User: How can a small binder grip a helical surface that mixes aromatic side chains, small alanines and polar groups, covering the greasy parts while still giving the polar ones partners?

The target, a phasin domain-containing protein: MRTFDTKAFFDVSQFEDIFFAPARAYTSLTVDFTEKLAHAQLDAAKAYADTGLAQVRAFAAVKDAEGLRGYMEGQQKVAKELTERLKGDAEKVVALQQDFVSESQKLTEANVKKATDTASKAASAK

The starting minibinder: SKRLDRMIEELVDLVAELIEQWEEEVEEDDEEEKEIIEMLKGMLKKAKEILKEAKKMPSPPLSVPKQPLYQFAVNILSFIILIIANR

Here is the predicted structure of the unmutated complex.
């Protein structure tokens, strides 16, 4: 009797269920988190850069005392808006981190349960 | 999480039992199986070391780096189980 064909098929299915499928699911979760975090940080960096460059251009256009006063008033408004943006961006990053930790724990718990069930059956088969 | 820690500790203990059961069944002159068993013991030791390092890391929300280490250790334990189940 060739056990290779039956054993090879059985081995691949078991490896898929408790190793490869769990590993792919975790990789997907990690990639998704990394993508969301990268997009959030790049969006924030672009906004900070756009704001800073606009202020430099505004200053370079100042030609008299009236223009300087207008620039300084605008700068105060921009500083307030930037402070609010920084807080929102920090809150977004914390939320992304919390979601990843929660989903990672759920997935690892499911993977441990599958592994434990398989190990228990192996221990009992004798 | 404390629940996950308990589940992983249970899995580690069960994997150790499986290795011991195989070691008790192996014939004295089967050097190939003895070498495999020693390799699995080494892998179990590595999984335990990874879990020990992961437990030193901060609790949530700063525990992002901890999660991949837990899953990596579980991957090692799953591989040991598969080798034993298909011996």
């Amino acid at each position: 009797m060739r056990t290779f064909d039956t054993k090879a098929f059985f081995d691949v299915s078991q490896f898929e269920d408790i190793f490869f499928a769990p590993a792919r699911a975790y990789t997907s979760l990690t990639v998704d988190f990394t993508e969301k975090l990268a997009h959030a940080q790049l969006d924030a960096a672009k906004a900070y850069a756009d704001t800073g460059l606009a202020q430099v251009r505004a200053f370079a256009a100042v030609k008299d005392a009236e223009g300087l006063r207008g620039y300084m008033e605008g700068q105060q408004k921009v500083a307030k808006e930037l402070t609010e943006r920084l807080k929102g961006d920090a809150e977004k990053v914390v939320a992304l981190q919390q979601d990843f930790v929660s989903e990672s724990q759920k997935l690892t718990e499911a993977n441990v349960k599958k592994a434990t069930d398989t190990a228990s059956k192996a221990a009992s088969a004798k | 999480s404390k629940r996950l820690d308990r589940m992983i500790e249970e899995l580690v203990d069960l994997v150790a039992e499986l290795i011991e059961q195989w070691e008790e069944e192996v014939e004295e002159d089967d050097e190939e199986e003895k070498e495999i068993i020693e390799m699995l013991k080494g892998m179990l030791k590595k999984a335990k070391e990874i879990l020990k390092e992961a437990k030193k890391m901060p609790s949530p929300p700063l525990s992002v780096p901890k999660q991949p280490l837990y899953q990596f250790a579980v991957n090692i334990l799953s591989f040991i189980i598969l080798i034993i189940a298909n011996r």

Reply: Its side chains have to match that surface in both size and polarity. All complexes here are computer models, so contacts and binding outcomes are predicted, not measured.

User: Do the binder edits E25S, V74E and L82F raise, lower or preserve binding?

Reply: They lower predicted binding, leaving no reliable pose. V74E puts a charge where valine meets target V112, and L82F adds bulk beside target Q14, F15 and I18. Either could be responsible.

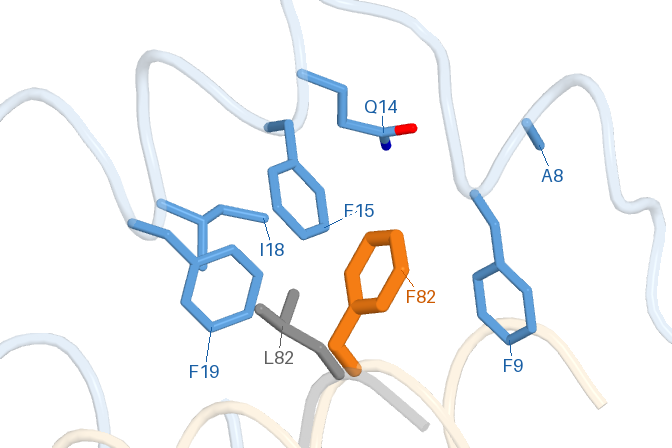
L82F near target Q14, F15, I18 and F19, with the old side chain gray, the new one orange and target residues blue. Dashes in these pictures mark polar contacts in a single prediction; the text counts only contacts that most of the models share.

User: Do L4Y, Q67Y and S78W weaken binding?

Reply: Yes, in the prediction, and the binder's placement becomes uncertain. Large rings replace L4, against target T108 and E109, Q67, against target F100, V101 and S104, and the lightly engaged S78. Crowding is plausible.

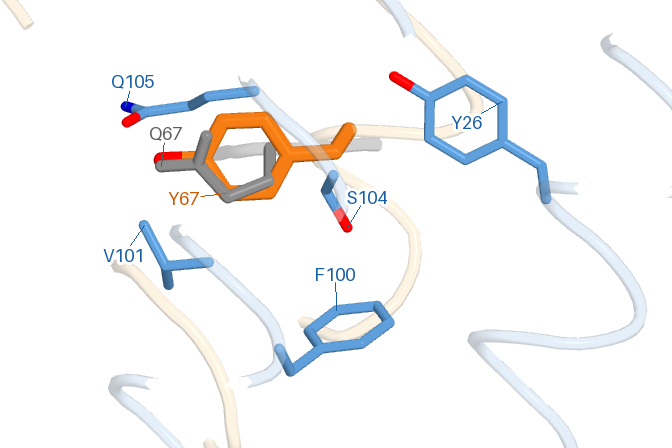
Q67Y near target Y26, F100, V101 and S104.

User: True or false: M7E, L14Q and R87Y would outperform the running best, still the starting design.

Reply: False, they are predicted to underperform badly, with no dependable pose. M7 covers target E109 and V112, and L14 covers target A119 and S120. Polar replacements probably spoil that packing, and E7 may repel target E109.

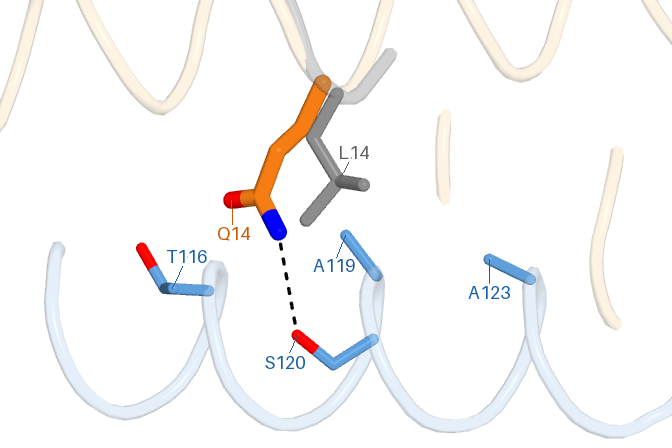
L14Q near target T116, A119, S120 and A123.

User: Would you expect R3K, E25G and N75E to loosen the hold?

Reply: No, the modelled hold is about unchanged. K3 forms a salt bridge with target E109 and E75 meets target F19, but the binder shifts and V64 leaves target Q97 and F100. Gains and losses may cancel.

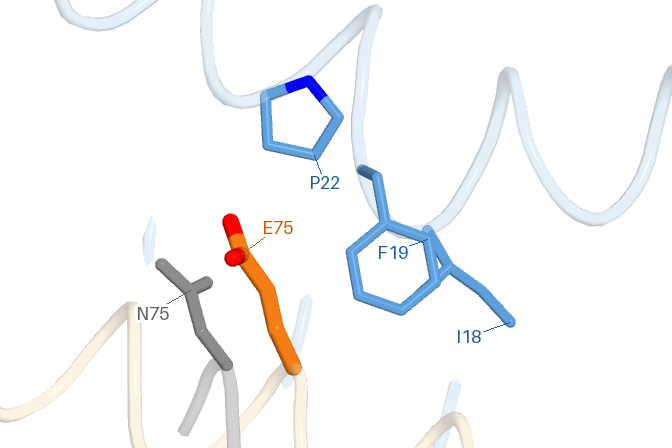
N75E near target I18, F19 and P22.

User: Would I8A, L14Y and V64M be worth keeping?

Reply: No, predicted binding declines. Tyrosine may be too large against target A119 and S120, or methionine may fit poorly where V64 meets target F33, Q97 and F100. No trustworthy pose emerges to settle it.

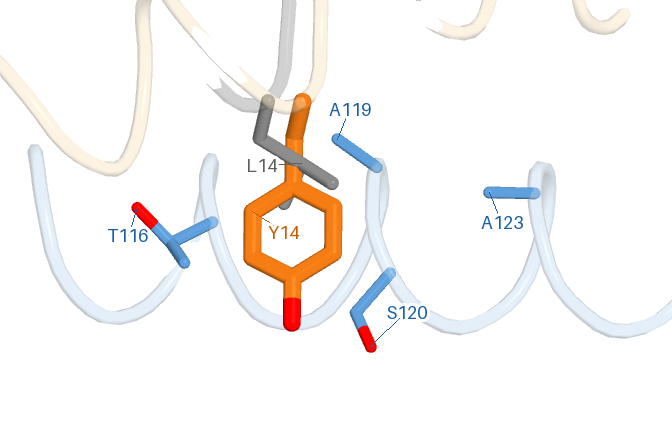
L14Y near target T116, A119, S120 and A123.

User: Do E25D, I37E and Q71E raise, lower or preserve binding?

Reply: They preserve predicted binding, so the starting design stays. E71 keeps glutamine's hydrogen bonds to target T108 and N111. D25 gains a salt bridge with target K126, while V64 and Q67 lose target F100.

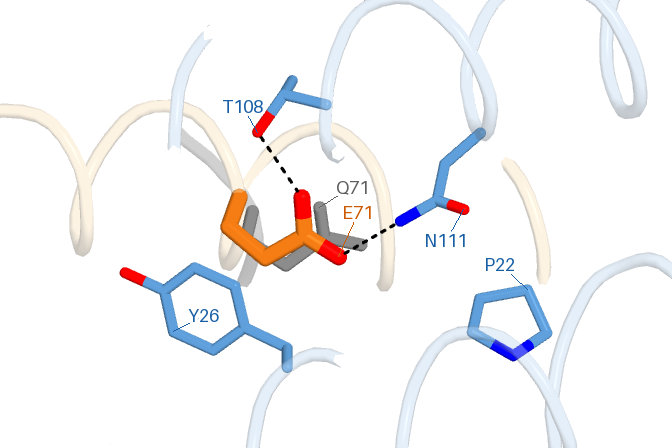
Q71E near target Y26, T108 and N111.

User: Do Q67L, P68H and L82A weaken binding?

Reply: No, they greatly strengthen predicted binding, making this design the running best. Where proline only grazes target Y26, H68 hydrogen-bonds to it and rests against both it and target F100. L67 lies along target V101, S104 and Q105, and the smaller A82 retains target F15. A polar ring among aromatics and relief of crowding could both help.

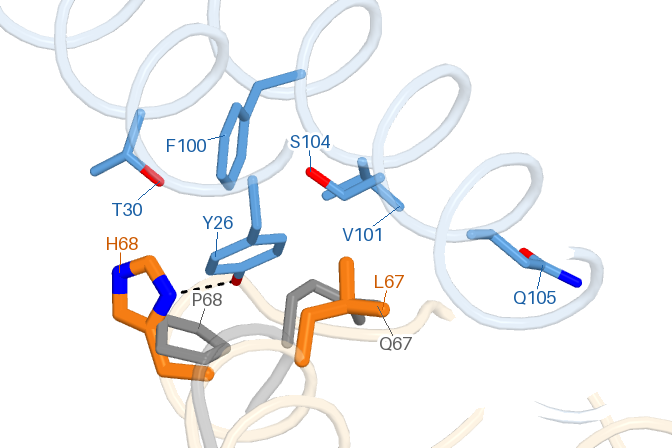
Q67L and P68H near target Y26, F100, V101 and Q105.

User: True or false: P61N, L67Q and S78T would outperform the running best.

Reply: True, they are predicted to, and all three carry forward. The restored Q67 regains a backbone hydrogen bond to target Y26. T78 trades serine's hydrogen bond to the target I18 backbone for packing against target F19, perhaps through its extra methyl. N61 makes no lasting contact. Leucine at 67 appears unnecessary for the earlier gain.

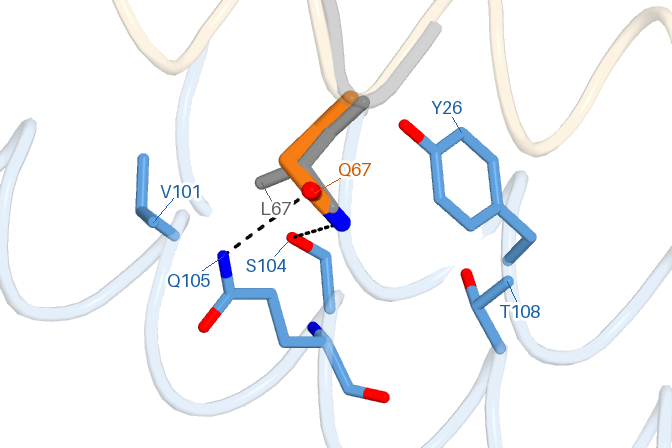
L67Q near target Y26, S104, Q105 and T108.

User: Would you expect S63G, H68A and A82L to loosen the hold?

Reply: Yes, the modelled hold loosens. A68 gives up histidine's hydrogen bonding and packing at target Y26, and G63 nearly loses target V101. L82 reaches more of the target, adding its Q14 and F19, so extra contact here does not rescue the design.

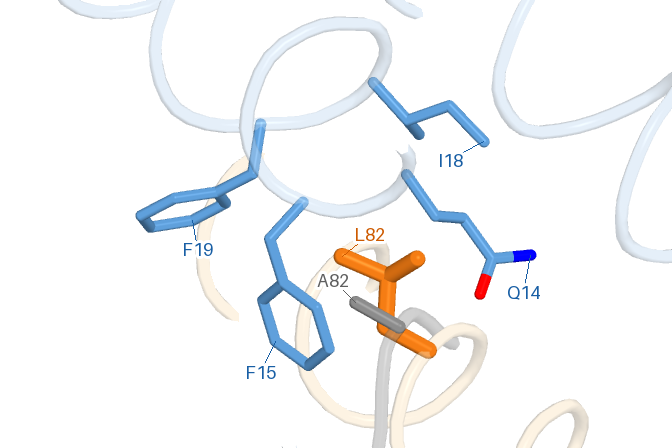
A82L near target Q14, F15, I18 and F19.

User: Would L4I, L14M and V74M be worth keeping?

Reply: Not especially; predicted binding barely changes. M14 still covers target T116 and A119, M74 still meets target V112, and I4 moves to target Q105. Flexible, nonpolar methionine seems an adequate substitute at both its positions.

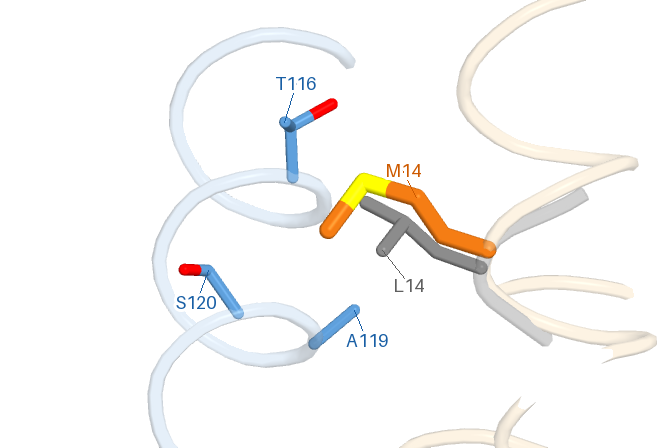
L14M near target T116, A119 and S120.

User: Do L11A, E33S and I81Y raise, lower or preserve binding?

Reply: They lower computed binding. Alanine scarcely reaches the patch L11 covers, target V112, A115 and T116. Y81 loses isoleucine's contacts with target I18 and T118, and binder L18 leaves target A119 and A122. A gap at one position and a wedge at the other could explain this.

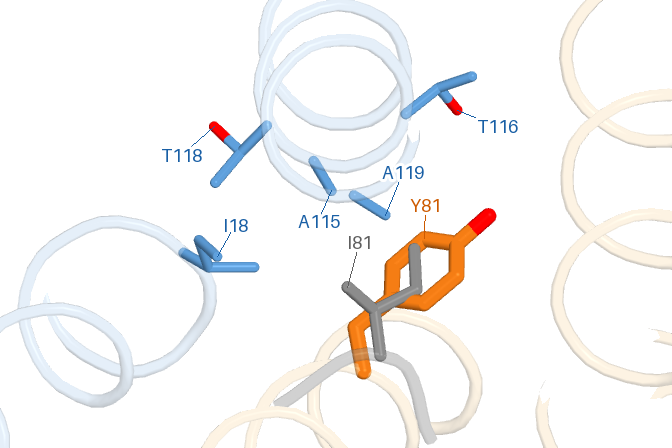
I81Y near target I18, A115, T118 and A119.

User: Do E33V, I36T and Q67A weaken binding?

Reply: No, predicted binding looks unaffected. A67 loses target Q105 but keeps the backbone hydrogen bond to target Y26, which needs no glutamine side chain. Neither V33 nor T36 engages the target steadily.

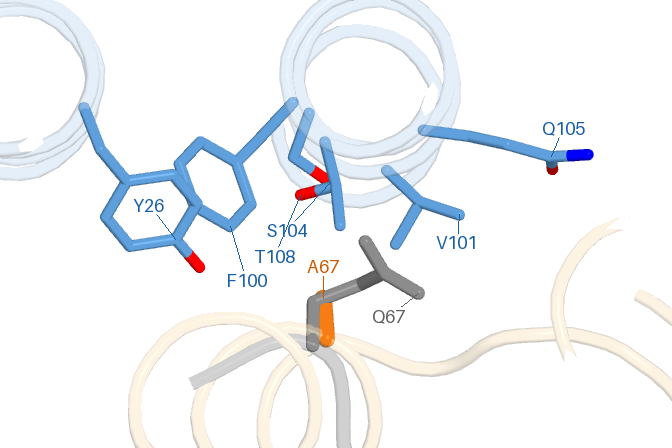
Q67A near target Y26, S104 and Q105.

User: True or false: R3K, S63A and H68I would outperform the running best.

Reply: False, the prediction is a tie. I68 loses the hydrogen bonding to target Y26 but keeps target F100, A63 keeps target V101, and K3 pairs with target E109. Bulk at 68 may supply what alanine cannot, or the salt bridge may offset a loss.

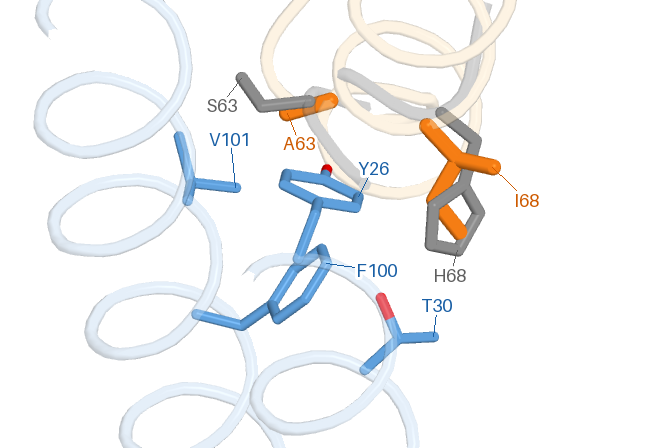
H68I and S63A near target Y26, F100 and V101.

User: Would you expect R3K, Y70K and I81L to loosen the hold?

Reply: No, the modelled hold tightens, and this becomes the running best. K3 forms a salt bridge with target E109, which arginine only brushes. L81 meets target I18, A115, T118 and A119, as isoleucine does, and K70 has no stable partner on the target. Since R3K also appears in tied designs, the contacts do not fully explain the gain.

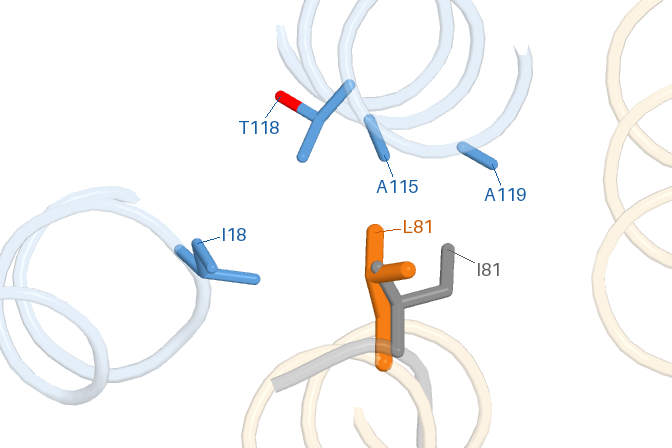
I81L near target I18, A115, T118 and A119.

User: Would L11M, Q67T and A85W be worth keeping?

Reply: No, predicted binding declines. In the running best, Q67 hydrogen-bonds to target T108 and the target S104 backbone, and the shorter threonine loses both. M11 loses target A115. W85 gains target Q14, T118 and A122, but may prop the helices apart, since binder L14 and L18 shed contacts.

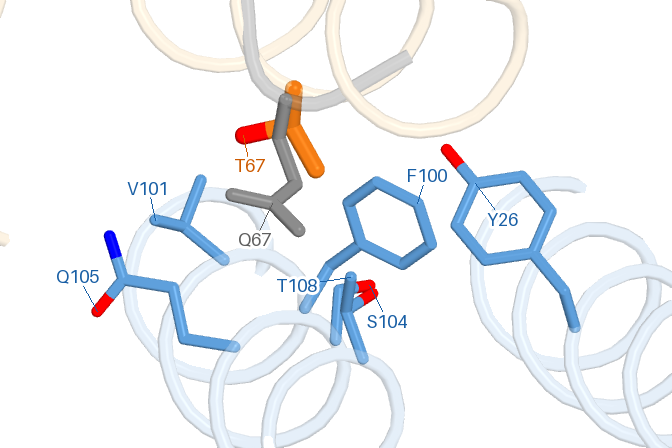
Q67T near target Y26, S104, Q105 and T108.

User: Do L4R, Q67S and F79Y raise, lower or preserve binding?

Reply: They lower predicted binding sharply. S67 loses glutamine's hydrogen bonds, and Y79 keeps target F19 but loses target F15. R4 still lies against target T108 and E109, yet the neighbouring K3 salt bridge disappears. Given the earlier tolerance of alanine, shortening residue 67 may not be the whole cause.

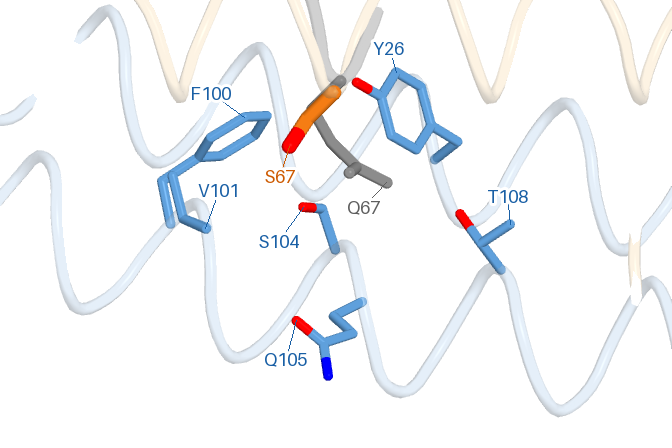
Q67S near target Y26, S104, Q105 and T108.

User: Do L14F, E32F and N86H weaken binding?

Reply: Yes, predicted binding falls steeply despite new contacts. F14 adds target A123, and H86 hydrogen-bonds to the target D11 backbone. However, F32 exchanges a salt bridge with target R2 for contact with target F4, and K3 loses target E109. Lost charge pairing and excess bulk at 14 are both plausible causes.

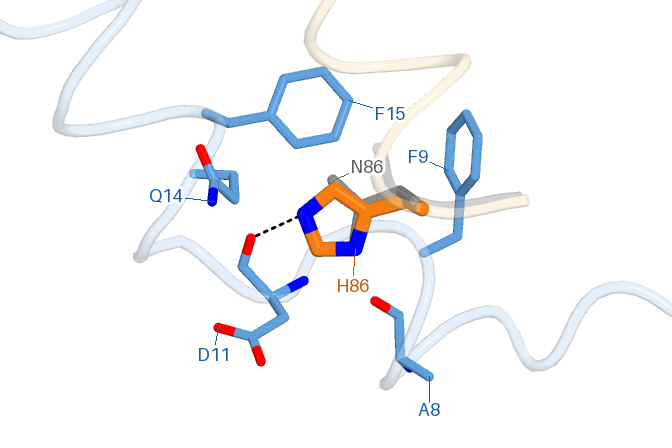
N86H near target D11, Q14 and F15.

User: Which design is best overall?

Reply: The one carrying R3K, P61N, P68H, Y70K, S78T, I81L and L82A. It has a confidently modelled interface and is predicted to bind far better than the start.

Its sequence: SKKLDRMIEELVDLVAELIEQWEEEVEEDDEEEKEIIEMLKGMLKKAKEILKEAKKMPSPNLSVPKQHLKQFAVNILTFILAIIANR

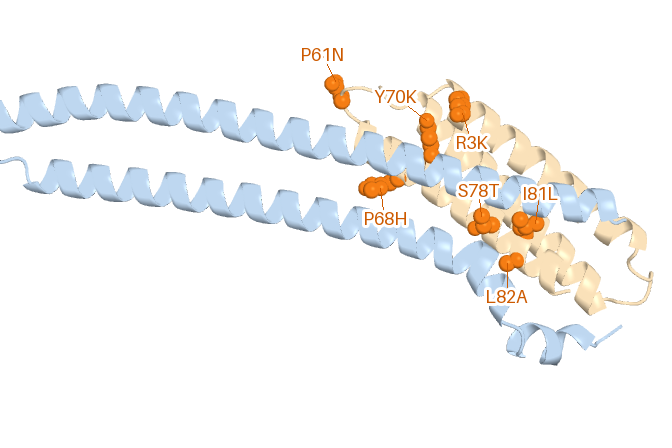
The final complex, with the target pale blue, the binder pale orange and side chains that differ from the start as orange spheres.

User: What does this target want from a binder?

Reply: The predictions favor medium-sized nonpolar side chains at binder positions 4, 7, 11, 14, 18, 74 and 81, along the target helix from T108 to A123. Against target F15, I18 and F19, they favor binder F79 with compact T78 and A82. Around target Y26 and F100, they favor binder V64, a substantial side chain such as histidine at 68, and hydrogen bonding from 67 and 71. Binder K3 and E32 complement the charges of target E109 and R2.

Designs with aromatics at 14, 81 or 82, alanine at 11 or 68, or charges at 4, 7 or 74 are predicted to fare worse. Because the edits come in groups, each preference is an inference, but together they argue against adding bulk or charge where a modest nonpolar side chain already fits.